Side-chain swaps in a minibinder against an antirestriction protein

The site on this antirestriction protein from Gammaproteobacteria posed a problem of mixed chemistry. Its mostly helical surface placed aromatic and aliphatic side chains beside charged ones, so a binder had to cover nonpolar patches while leaving polar groups with water or a partner. All structures and binding effects described here were predicted by computation, and none was measured.

Target sequence: NSGRNIKMLNGEMHIGIPNVIQITVEIMGAYAYFCPETVSMFVSEYVTDYCNPSVDFYEFEKGHGYFFPSSQRKFNVLNPREETVYTVDADEFGIAITLYTYDCIIHADTSELSPDNLAKSKSDLVKIKQLRDYLYNYAMQNFNSGNLKYITQG

Starting minibinder, 94 residues: GSEEAREIYERIQAAFGGDPDNEIILIPEDELSPEDDLPGLRLTGRIIVRVKRKYAHAAAQLIADIAEDFPDAIVLSEPDPDDRDHVVLNIYVR

Backbone model:
């Protein structure tokens, strides 16, 4: 009665706020501290029926993963370019939030960084771009939904 | 301890306290309320870091340095749904 076991057998779900922080710091470094803000921003901007998301983190491969909503359901996400609401499942929703988060980090304002911190930021952002590209490719290979490409900013 | 909380506060205040739109608050141990506690932990302080969004990148880098220097500190974001112009981070110090 559980045709969904295949997905969980191939990865690790990190459940609860302390565990999500720990794994996201390991994956994306200091930028992990932005994640609650970017999750909130995504929900506020693009989700019509989801006010305060609680998320876990699904690591489908060591060092690669996406936020995963704590309840498994469908979500209604606005595509602003088409002005169309699309219904997506929990994996697609989590992938969309995570890609949005990486895009927010990549495009974050650097005007207040010292020269030393700017140099560190440039190095760190190479890693973030690699994480985003890897997740995007994983998503396109494993989820047959065109909606994901309309949600990403890249 | 409480010396660590004050040192963390001072670093953040030095970095971001010059902008009047930012607000950095130290809540010392004797002013902590039960709502400020994390389950199972005794805290010596809480620092609330509210900075304009343009400082978010710099704040993340400073917080990472703080987490490295003070491994017993716990950092949690606190999104403010009524204020999208600021990011809010809490630093709980044991």
């Amino acid at each position: 009665n559980s045709g969904r076991n295949i997905k969980m057998l191939n990865g690790e779900m990190h459940i609860g706020i302390p565990n999500v922080i720990q794994i996201t710091v390991e994956i994306m470094g200091a930028y992990a501290y932005f994640c609650p803000e970017t999750v909130s921003m995504f929900v506020s901007e693009y989700v019509t029926d989801y006010c305060n998301p609680s998320v876990d983190f699904y690591e489908f491969e060591k060092g690669h993963g996406y936020f995963f909503p704590s309840s498994q359901r469908k979500f209604n996400v606005l595509n602003p370019r088409e002005e169309t609401v699309y219904t997506v499942d929990a994996d697609e929703f989590g992938i969309a939030i995570t890609l949005y988060t990486y895009d927010c980090i990549i495009h974050a304002d650097t005007s207040e960084l010292s020269p030393d911190n700017l140099a560190k930021s440039k190095s760190d952002l190479v890693k973030i771009k690699q994480l985003r590209d890897y997740l995007y490719n994983y998503a396109m290979q494993n989820f047959n939904s065109g909606n994901l490409k309309y949600i990403t900013q890249g | 301890g409480s010396e660590e909380a004050r040192e963390i506060y001072e670093r953040i205040q030095a970095a971001f306290g010059g902008d009047p739109d930012n607000e950095i608050i130290l809540i010392p141990e004797d002013e902590l309320s039960p709502e400020d506690d994390l389950p199972g932990l005794r805290l010596t302080g809480r620092i609330i870091v509210r900075v304009k969004r343009k400082y978010a990148h710099a704040a993340a880098q400073l917080i990472a340095d703080i987490a490295e220097d003070f491994p017993d500190a716990i950092v949690l974001s606190e999104p403010d749904p009524d204020d999208r112009d600021h990011v809010v981070l809490n630093i709980y110090v044991r």

The starting binder met the target mainly through its second helix and third strand. Each step was made on the best design so far, and its swaps were carried forward only where stated. Residues belong to the binder unless marked as the target's.

The first step put tyrosine in place of Arg53 and arginine in place of Val87, and the design ranked worse. Arg53 had formed a salt bridge with target Glu37, against which Val87 also rested. The variant could not be placed reliably on the target, so loss of that ion pair was only a possible cause.

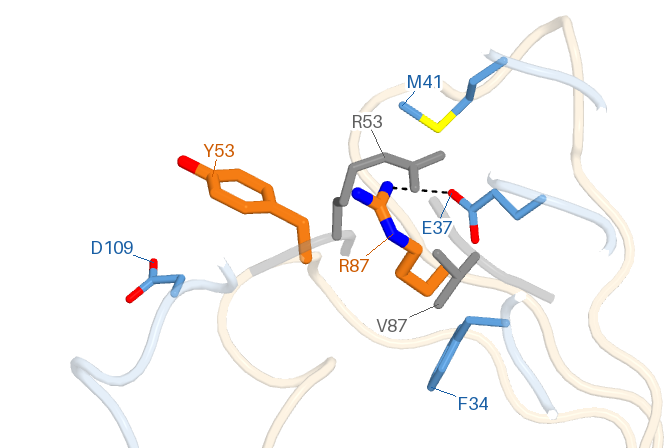
Arginine in place of Val87 and tyrosine in place of Arg53, with old side chains gray, new ones orange and target Phe34, Glu37, Met41 and Asp109 blue. The close-ups each come from a single predicted structure, whose polar contacts are dashed; the text follows the consensus of the predictions, so the two can differ.

With glycine in place of Ala56, isoleucine in place of Ala58 and isoleucine in place of Glu78, predicted affinity decreased. All three original residues had only grazed the target, and no dependable model of the new complex emerged. Glycine may have loosened the second helix.

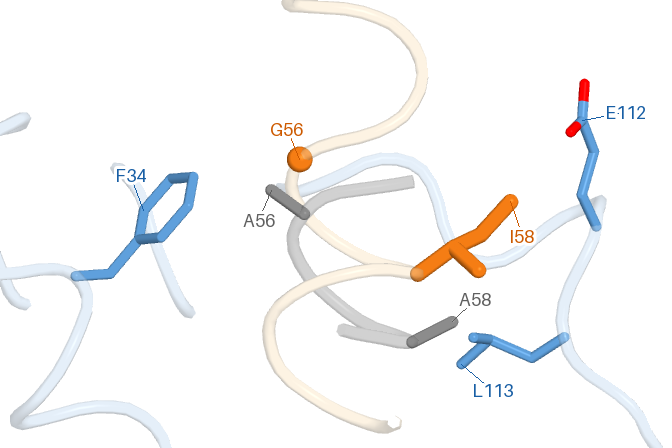
Isoleucine in place of Ala58 and glycine in place of Ala56, with target Phe34, Glu112 and Leu113.

Tyrosine in place of Gln61, with aspartate in place of Ala64, was predicted to stabilize the complex. Gln61, on the second helix, had engaged only target Asn117. The new ring lay against target Ala30, Tyr31, Leu113, Asn117, Lys120 and Ser121, and its hydroxyl hydrogen-bonded to target Asp124. Asp64 kept alanine's contact with target Ala30 and added target Tyr33. Filling a partly nonpolar pocket probably helped, although the swaps were not separated. Both were kept.

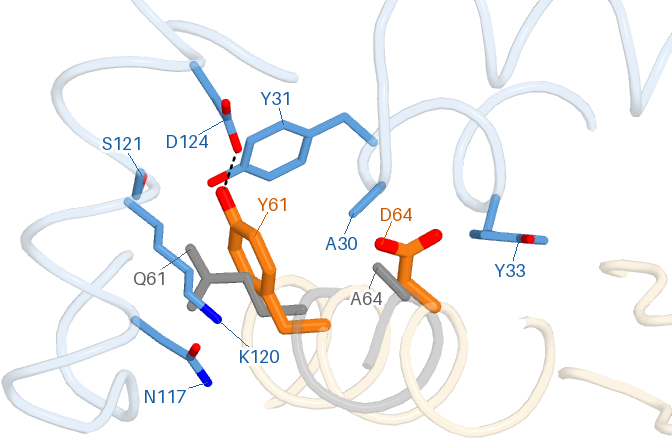
Tyrosine in place of Gln61 and aspartate in place of Ala64, with target Ala30, Tyr31, Tyr33, Asn117 and Asp124.

Next came leucine in place of Ala56, glycine in place of Tyr61 and threonine in place of Ile63, which together ranked far worse. No trustworthy arrangement of the complex was found. Glycine necessarily removed the ring and hydroxyl at position 61, and both glycine and threonine tend to suit helices poorly.

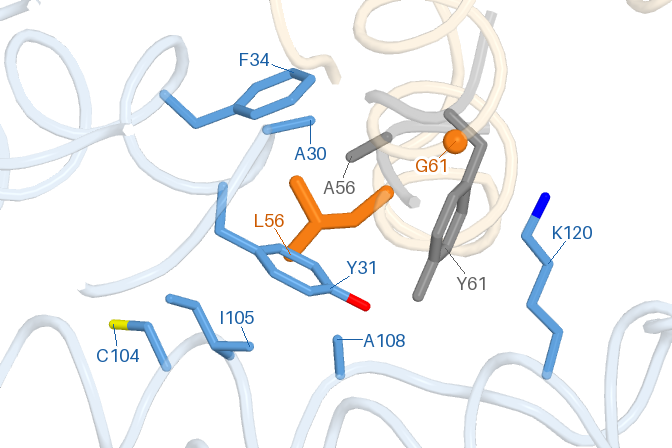
Glycine in place of Tyr61 and leucine in place of Ala56, with target Ala30, Tyr31, Phe34 and Lys120.

Leucine in place of Ala60 and asparagine in place of Ile63 were expected to reduce affinity. Ala60 had fitted against target Ala30 and Phe34, whereas leucine met target Tyr31, Tyr33 and Phe34. Asparagine nearly lost isoleucine's contact with target Tyr33. Crowding at one position or weaker nonpolar contact at the other could have been responsible.

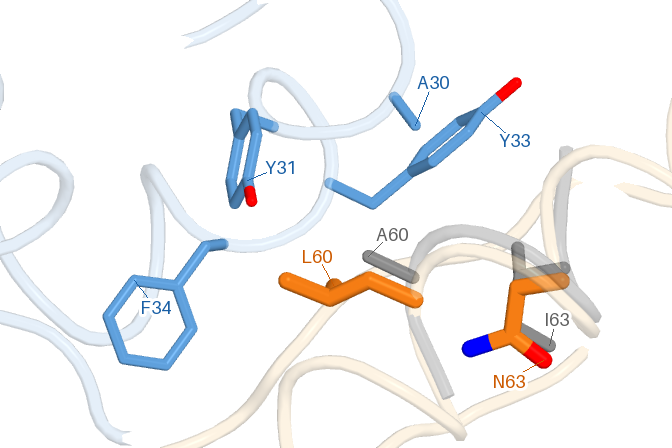
Leucine in place of Ala60 and asparagine in place of Ile63, with target Ala30, Tyr31, Tyr33 and Phe34.

Phenylalanine in place of Tyr61, paired with tyrosine in place of Ser77, was disfavored by the calculation. Phenylalanine preserved the ring contacts but had no hydroxyl for target Asp124. On the third strand, Tyr77 rested on target Pro36 and Glu37 without serine's hydrogen bond to the latter's backbone. Lys54 also lost its salt bridge to target Glu112, so several polar losses may have contributed.

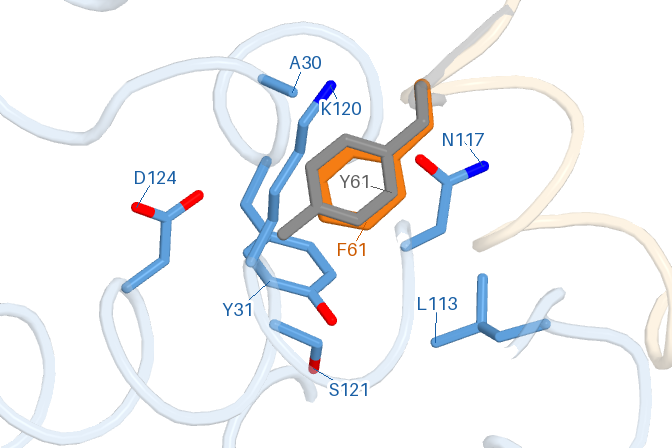
Phenylalanine in place of Tyr61, with target Tyr31, Leu113, Lys120 and Asp124.

A step combining histidine in place of Lys54, glutamate in place of Ala58, leucine in place of Ile63 and histidine in place of Val88 left predicted affinity about the same. The salt bridge to target Glu112 disappeared, while Glu58 hydrogen-bonded to target Ser114 and Asn117, and the His88 backbone to target Glu37. Leucine still covered target Tyr33. Gains and losses may have cancelled.

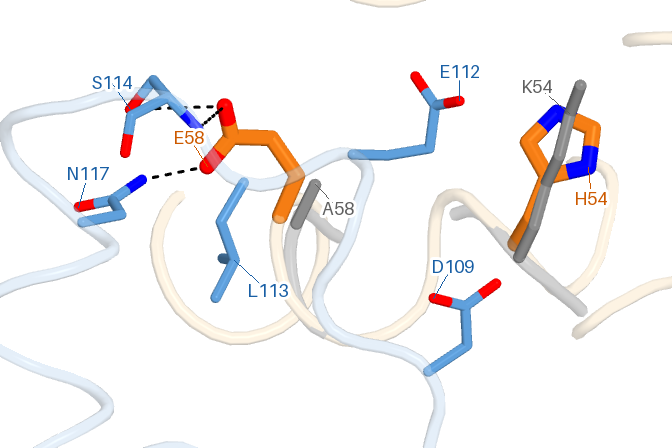
Glutamate in place of Ala58 and histidine in place of Lys54, with target Glu112, Ser114 and Asn117.

Asparagine in place of Tyr55 and serine in place of Tyr61 were predicted to destabilize the complex. Position 55 no longer leaned on target Glu112, and serine merely brushed target Ala30. His57 picked up target Lys120, Ser121 and Asp124 while giving up some earlier contacts, which apparently did not compensate for the missing rings.

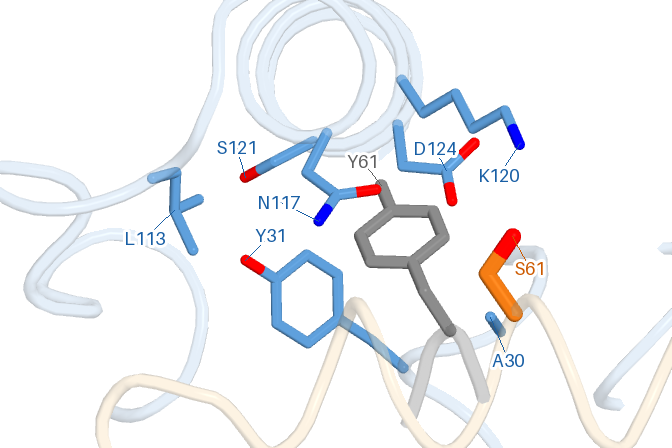
Serine in place of Tyr61, with target Ala30, Lys120, Ser121 and Asp124.

Arginine in place of Ser77, made alone, ranked worse. Arginine formed a salt bridge with target Glu37, hydrogen-bonded to the backbone of target Tyr33 and touched target Phe34 and Pro36, but serine's bond to the backbone of target Glu37 was gone. Desolvating and ordering a long, charged side chain may have cost more than the added contacts returned.

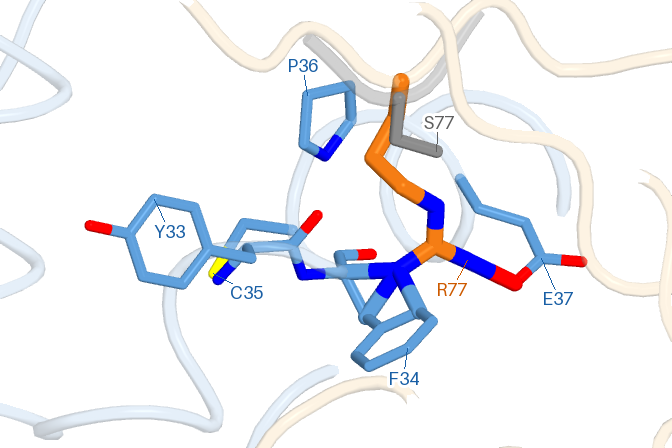
Arginine in place of Ser77, with target Tyr33, Phe34, Pro36 and Glu37.

With serine in place of Ala58, predicted affinity increased, and the swap was retained. Either side chain only skimmed target Glu112 and Leu113, so local contacts did not explain the gain. The effect may have been indirect, since Ser77 acquired a main-chain hydrogen bond with target Glu37 and Pro79 reached target Met41.

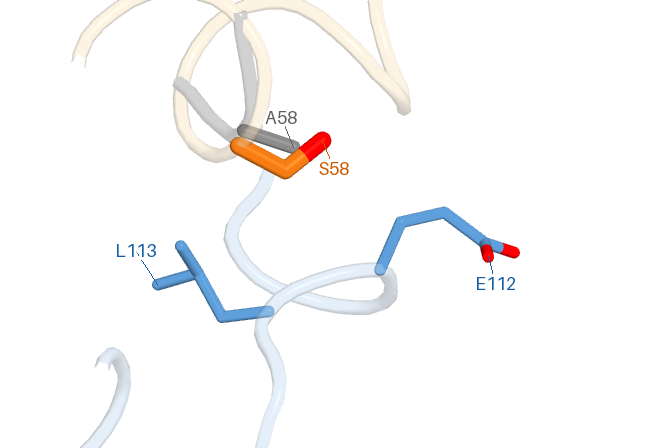
Serine in place of Ala58, with target Glu112 and Leu113.

Aspartate in place of Tyr55, arginine in place of Tyr61 and serine in place of Pro79 were expected to reduce affinity greatly. The resulting binding geometry was too uncertain to interpret. Aspartate could have been repelled by target Glu112, and flexible arginine was plausibly a poor substitute for the ring at position 61.

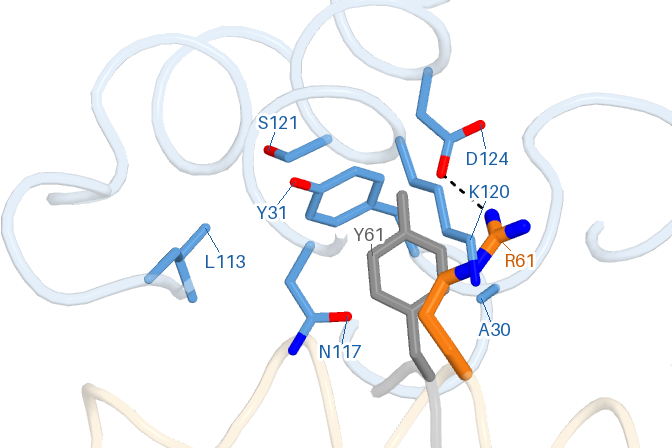
Arginine in place of Tyr61, with target Tyr31, Leu113, Lys120 and Asp124.

Alanine in place of Pro79 made essentially no difference to the ranking. This loop position largely withdrew from target Glu37, Ser40 and Met41, and Ser77 lost its recently gained main-chain bond. Those contacts therefore seemed dispensable, casting doubt on them as the reason Ser58 had helped.

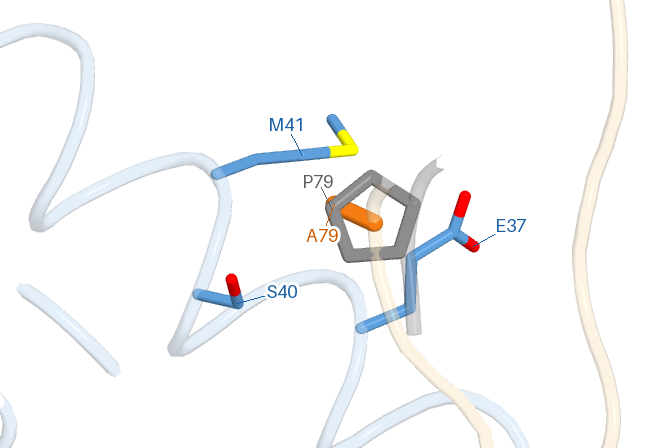
Alanine in place of Pro79, with target Glu37, Ser40 and Met41.

Serine in place of Gly1, alanine in place of Glu3, isoleucine in place of Val51 and lysine in place of Glu68 were together favored by the calculation. None of these positions contacted the target consistently before or after, leaving the gain unexplained, though the binder's fold or overall charge may have mattered. All four entered the best design so far.

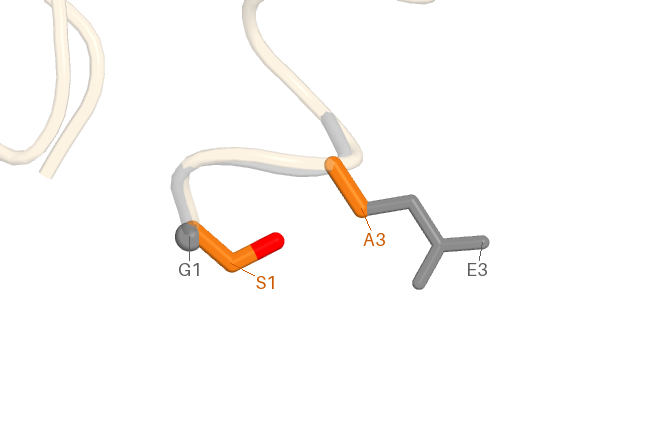
Serine in place of Gly1 and alanine in place of Glu3, with no target residue near enough to draw.

After isoleucine was put in place of Tyr61, alanine in place of Ile63, proline in place of Glu78 and tyrosine in place of Arg84, predicted affinity decreased sharply. Ile61 reached only target Lys120 and made none of tyrosine's hydrogen bonds. Loop position 84 lost a salt bridge to target Glu45, while Ala63 still touched target Tyr33 and Pro78 stayed peripheral. The underfilled pocket was a likely contributor.

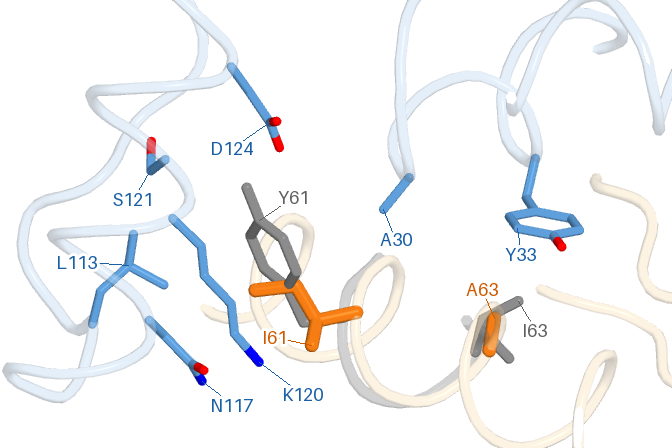
Isoleucine in place of Tyr61 and alanine in place of Ile63, with target Tyr33, Lys120, Ser121 and Asp124.

The design with arginine in place of Lys54, proline in place of Asp64 and lysine in place of Glu78 ranked far worse. Arg54 maintained the salt bridge to target Glu112, and Lys78 added one to target Glu12. However, position 64 lost target Tyr33, and Leu76 and Ser77 lost contacts with target Ile17, Tyr33 and Phe34. Proline, lacking an amide hydrogen, may have distorted the second helix and shifted the strand.

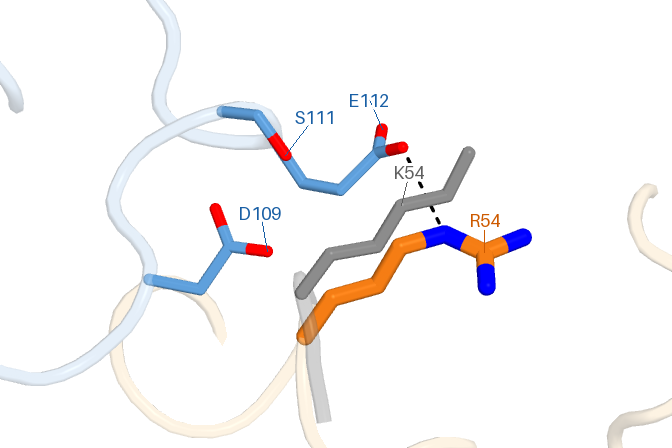
Arginine in place of Lys54, with target Asp109, Ser111 and Glu112.

Leucine in place of Ala59 and tryptophan in place of Ile63 were disfavored by the calculation. Leucine lost alanine's glancing contact with target Phe34, while tryptophan remained on target Tyr33. His57 parted from target Thr110 and Ala60 from target Tyr31, suggesting that the extra bulk altered how the helix sat.

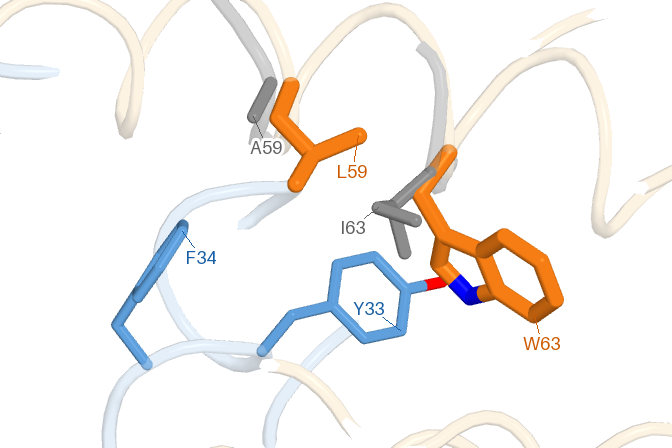
Tryptophan in place of Ile63 and leucine in place of Ala59, with target Tyr33 and Phe34.

Phenylalanine in place of Leu38, glutamate in place of Arg53 and tyrosine in place of His57 were expected to enhance affinity, and were kept. From a loop, Phe38 made a new contact with target Pro18. Tyr57 lost histidine's hydrogen bond to target Tyr31 but still lay against target Tyr31, Ala108, Thr110 and Leu113, and added target Ser121. Position 53 left target Glu37, which paired with Arg84 instead. Broader aromatic coverage may have helped, but no swap was isolated.

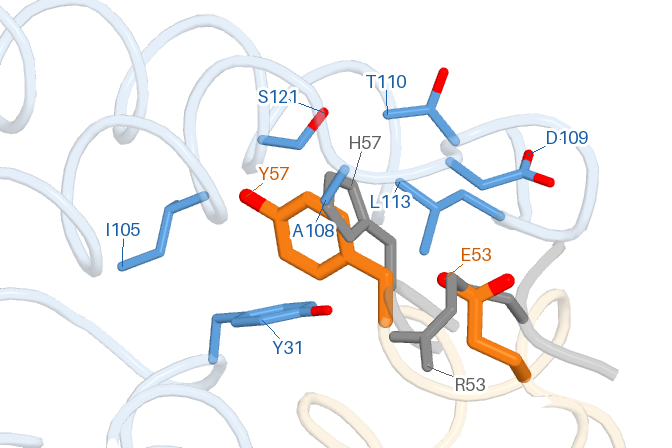
Tyrosine in place of His57 and glutamate in place of Arg53, with target Tyr31, Ala108, Thr110, Leu113 and Ser121.

That design was the best overall, ranking far better than the start and having a confidently predicted interface.

Final sequence: SSAEAREIYERIQAAFGGDPDNEIILIPEDELSPEDDFPGLRLTGRIIVRIKEKYAYSAAYLIDDIAKDFPDAIVLSEPDPDDRDHVVLNIYVR

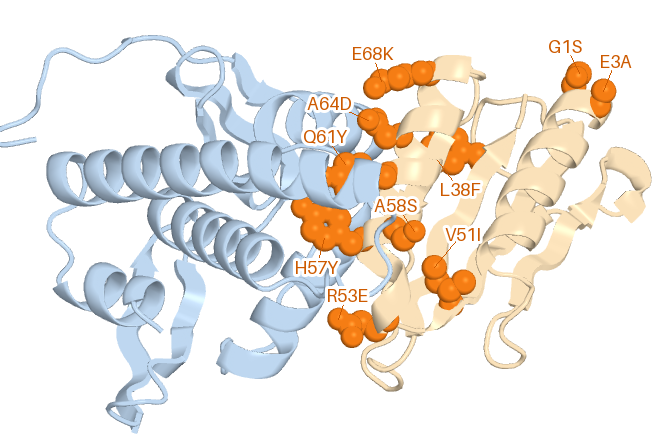
The final complex, with the target pale blue, the binder pale orange and side chains that differ from the start as orange spheres.

Overall, the predictions favored a second helix presenting tyrosines at positions 57 and 61, the latter combining a pocket-filling ring with a hydroxyl for target Asp124. Around target Ala30, Tyr33 and Phe34, the favored designs had alanine at 56 and 60, a medium aliphatic residue at 63 and aspartate at 64. They also kept Lys54 and Tyr55 against target Glu112, and the best had Phe38 on target Pro18 and Arg84 paired with target Glu37. Most of these preferences were inferred from combined swaps, whereas single swaps supported serine over alanine at 58, serine over arginine at 77, and tolerance of alanine at 79. The calculations argued against replacing Tyr61, putting glycine or proline in the second helix, or adding bulk at positions 60, 63 and 77.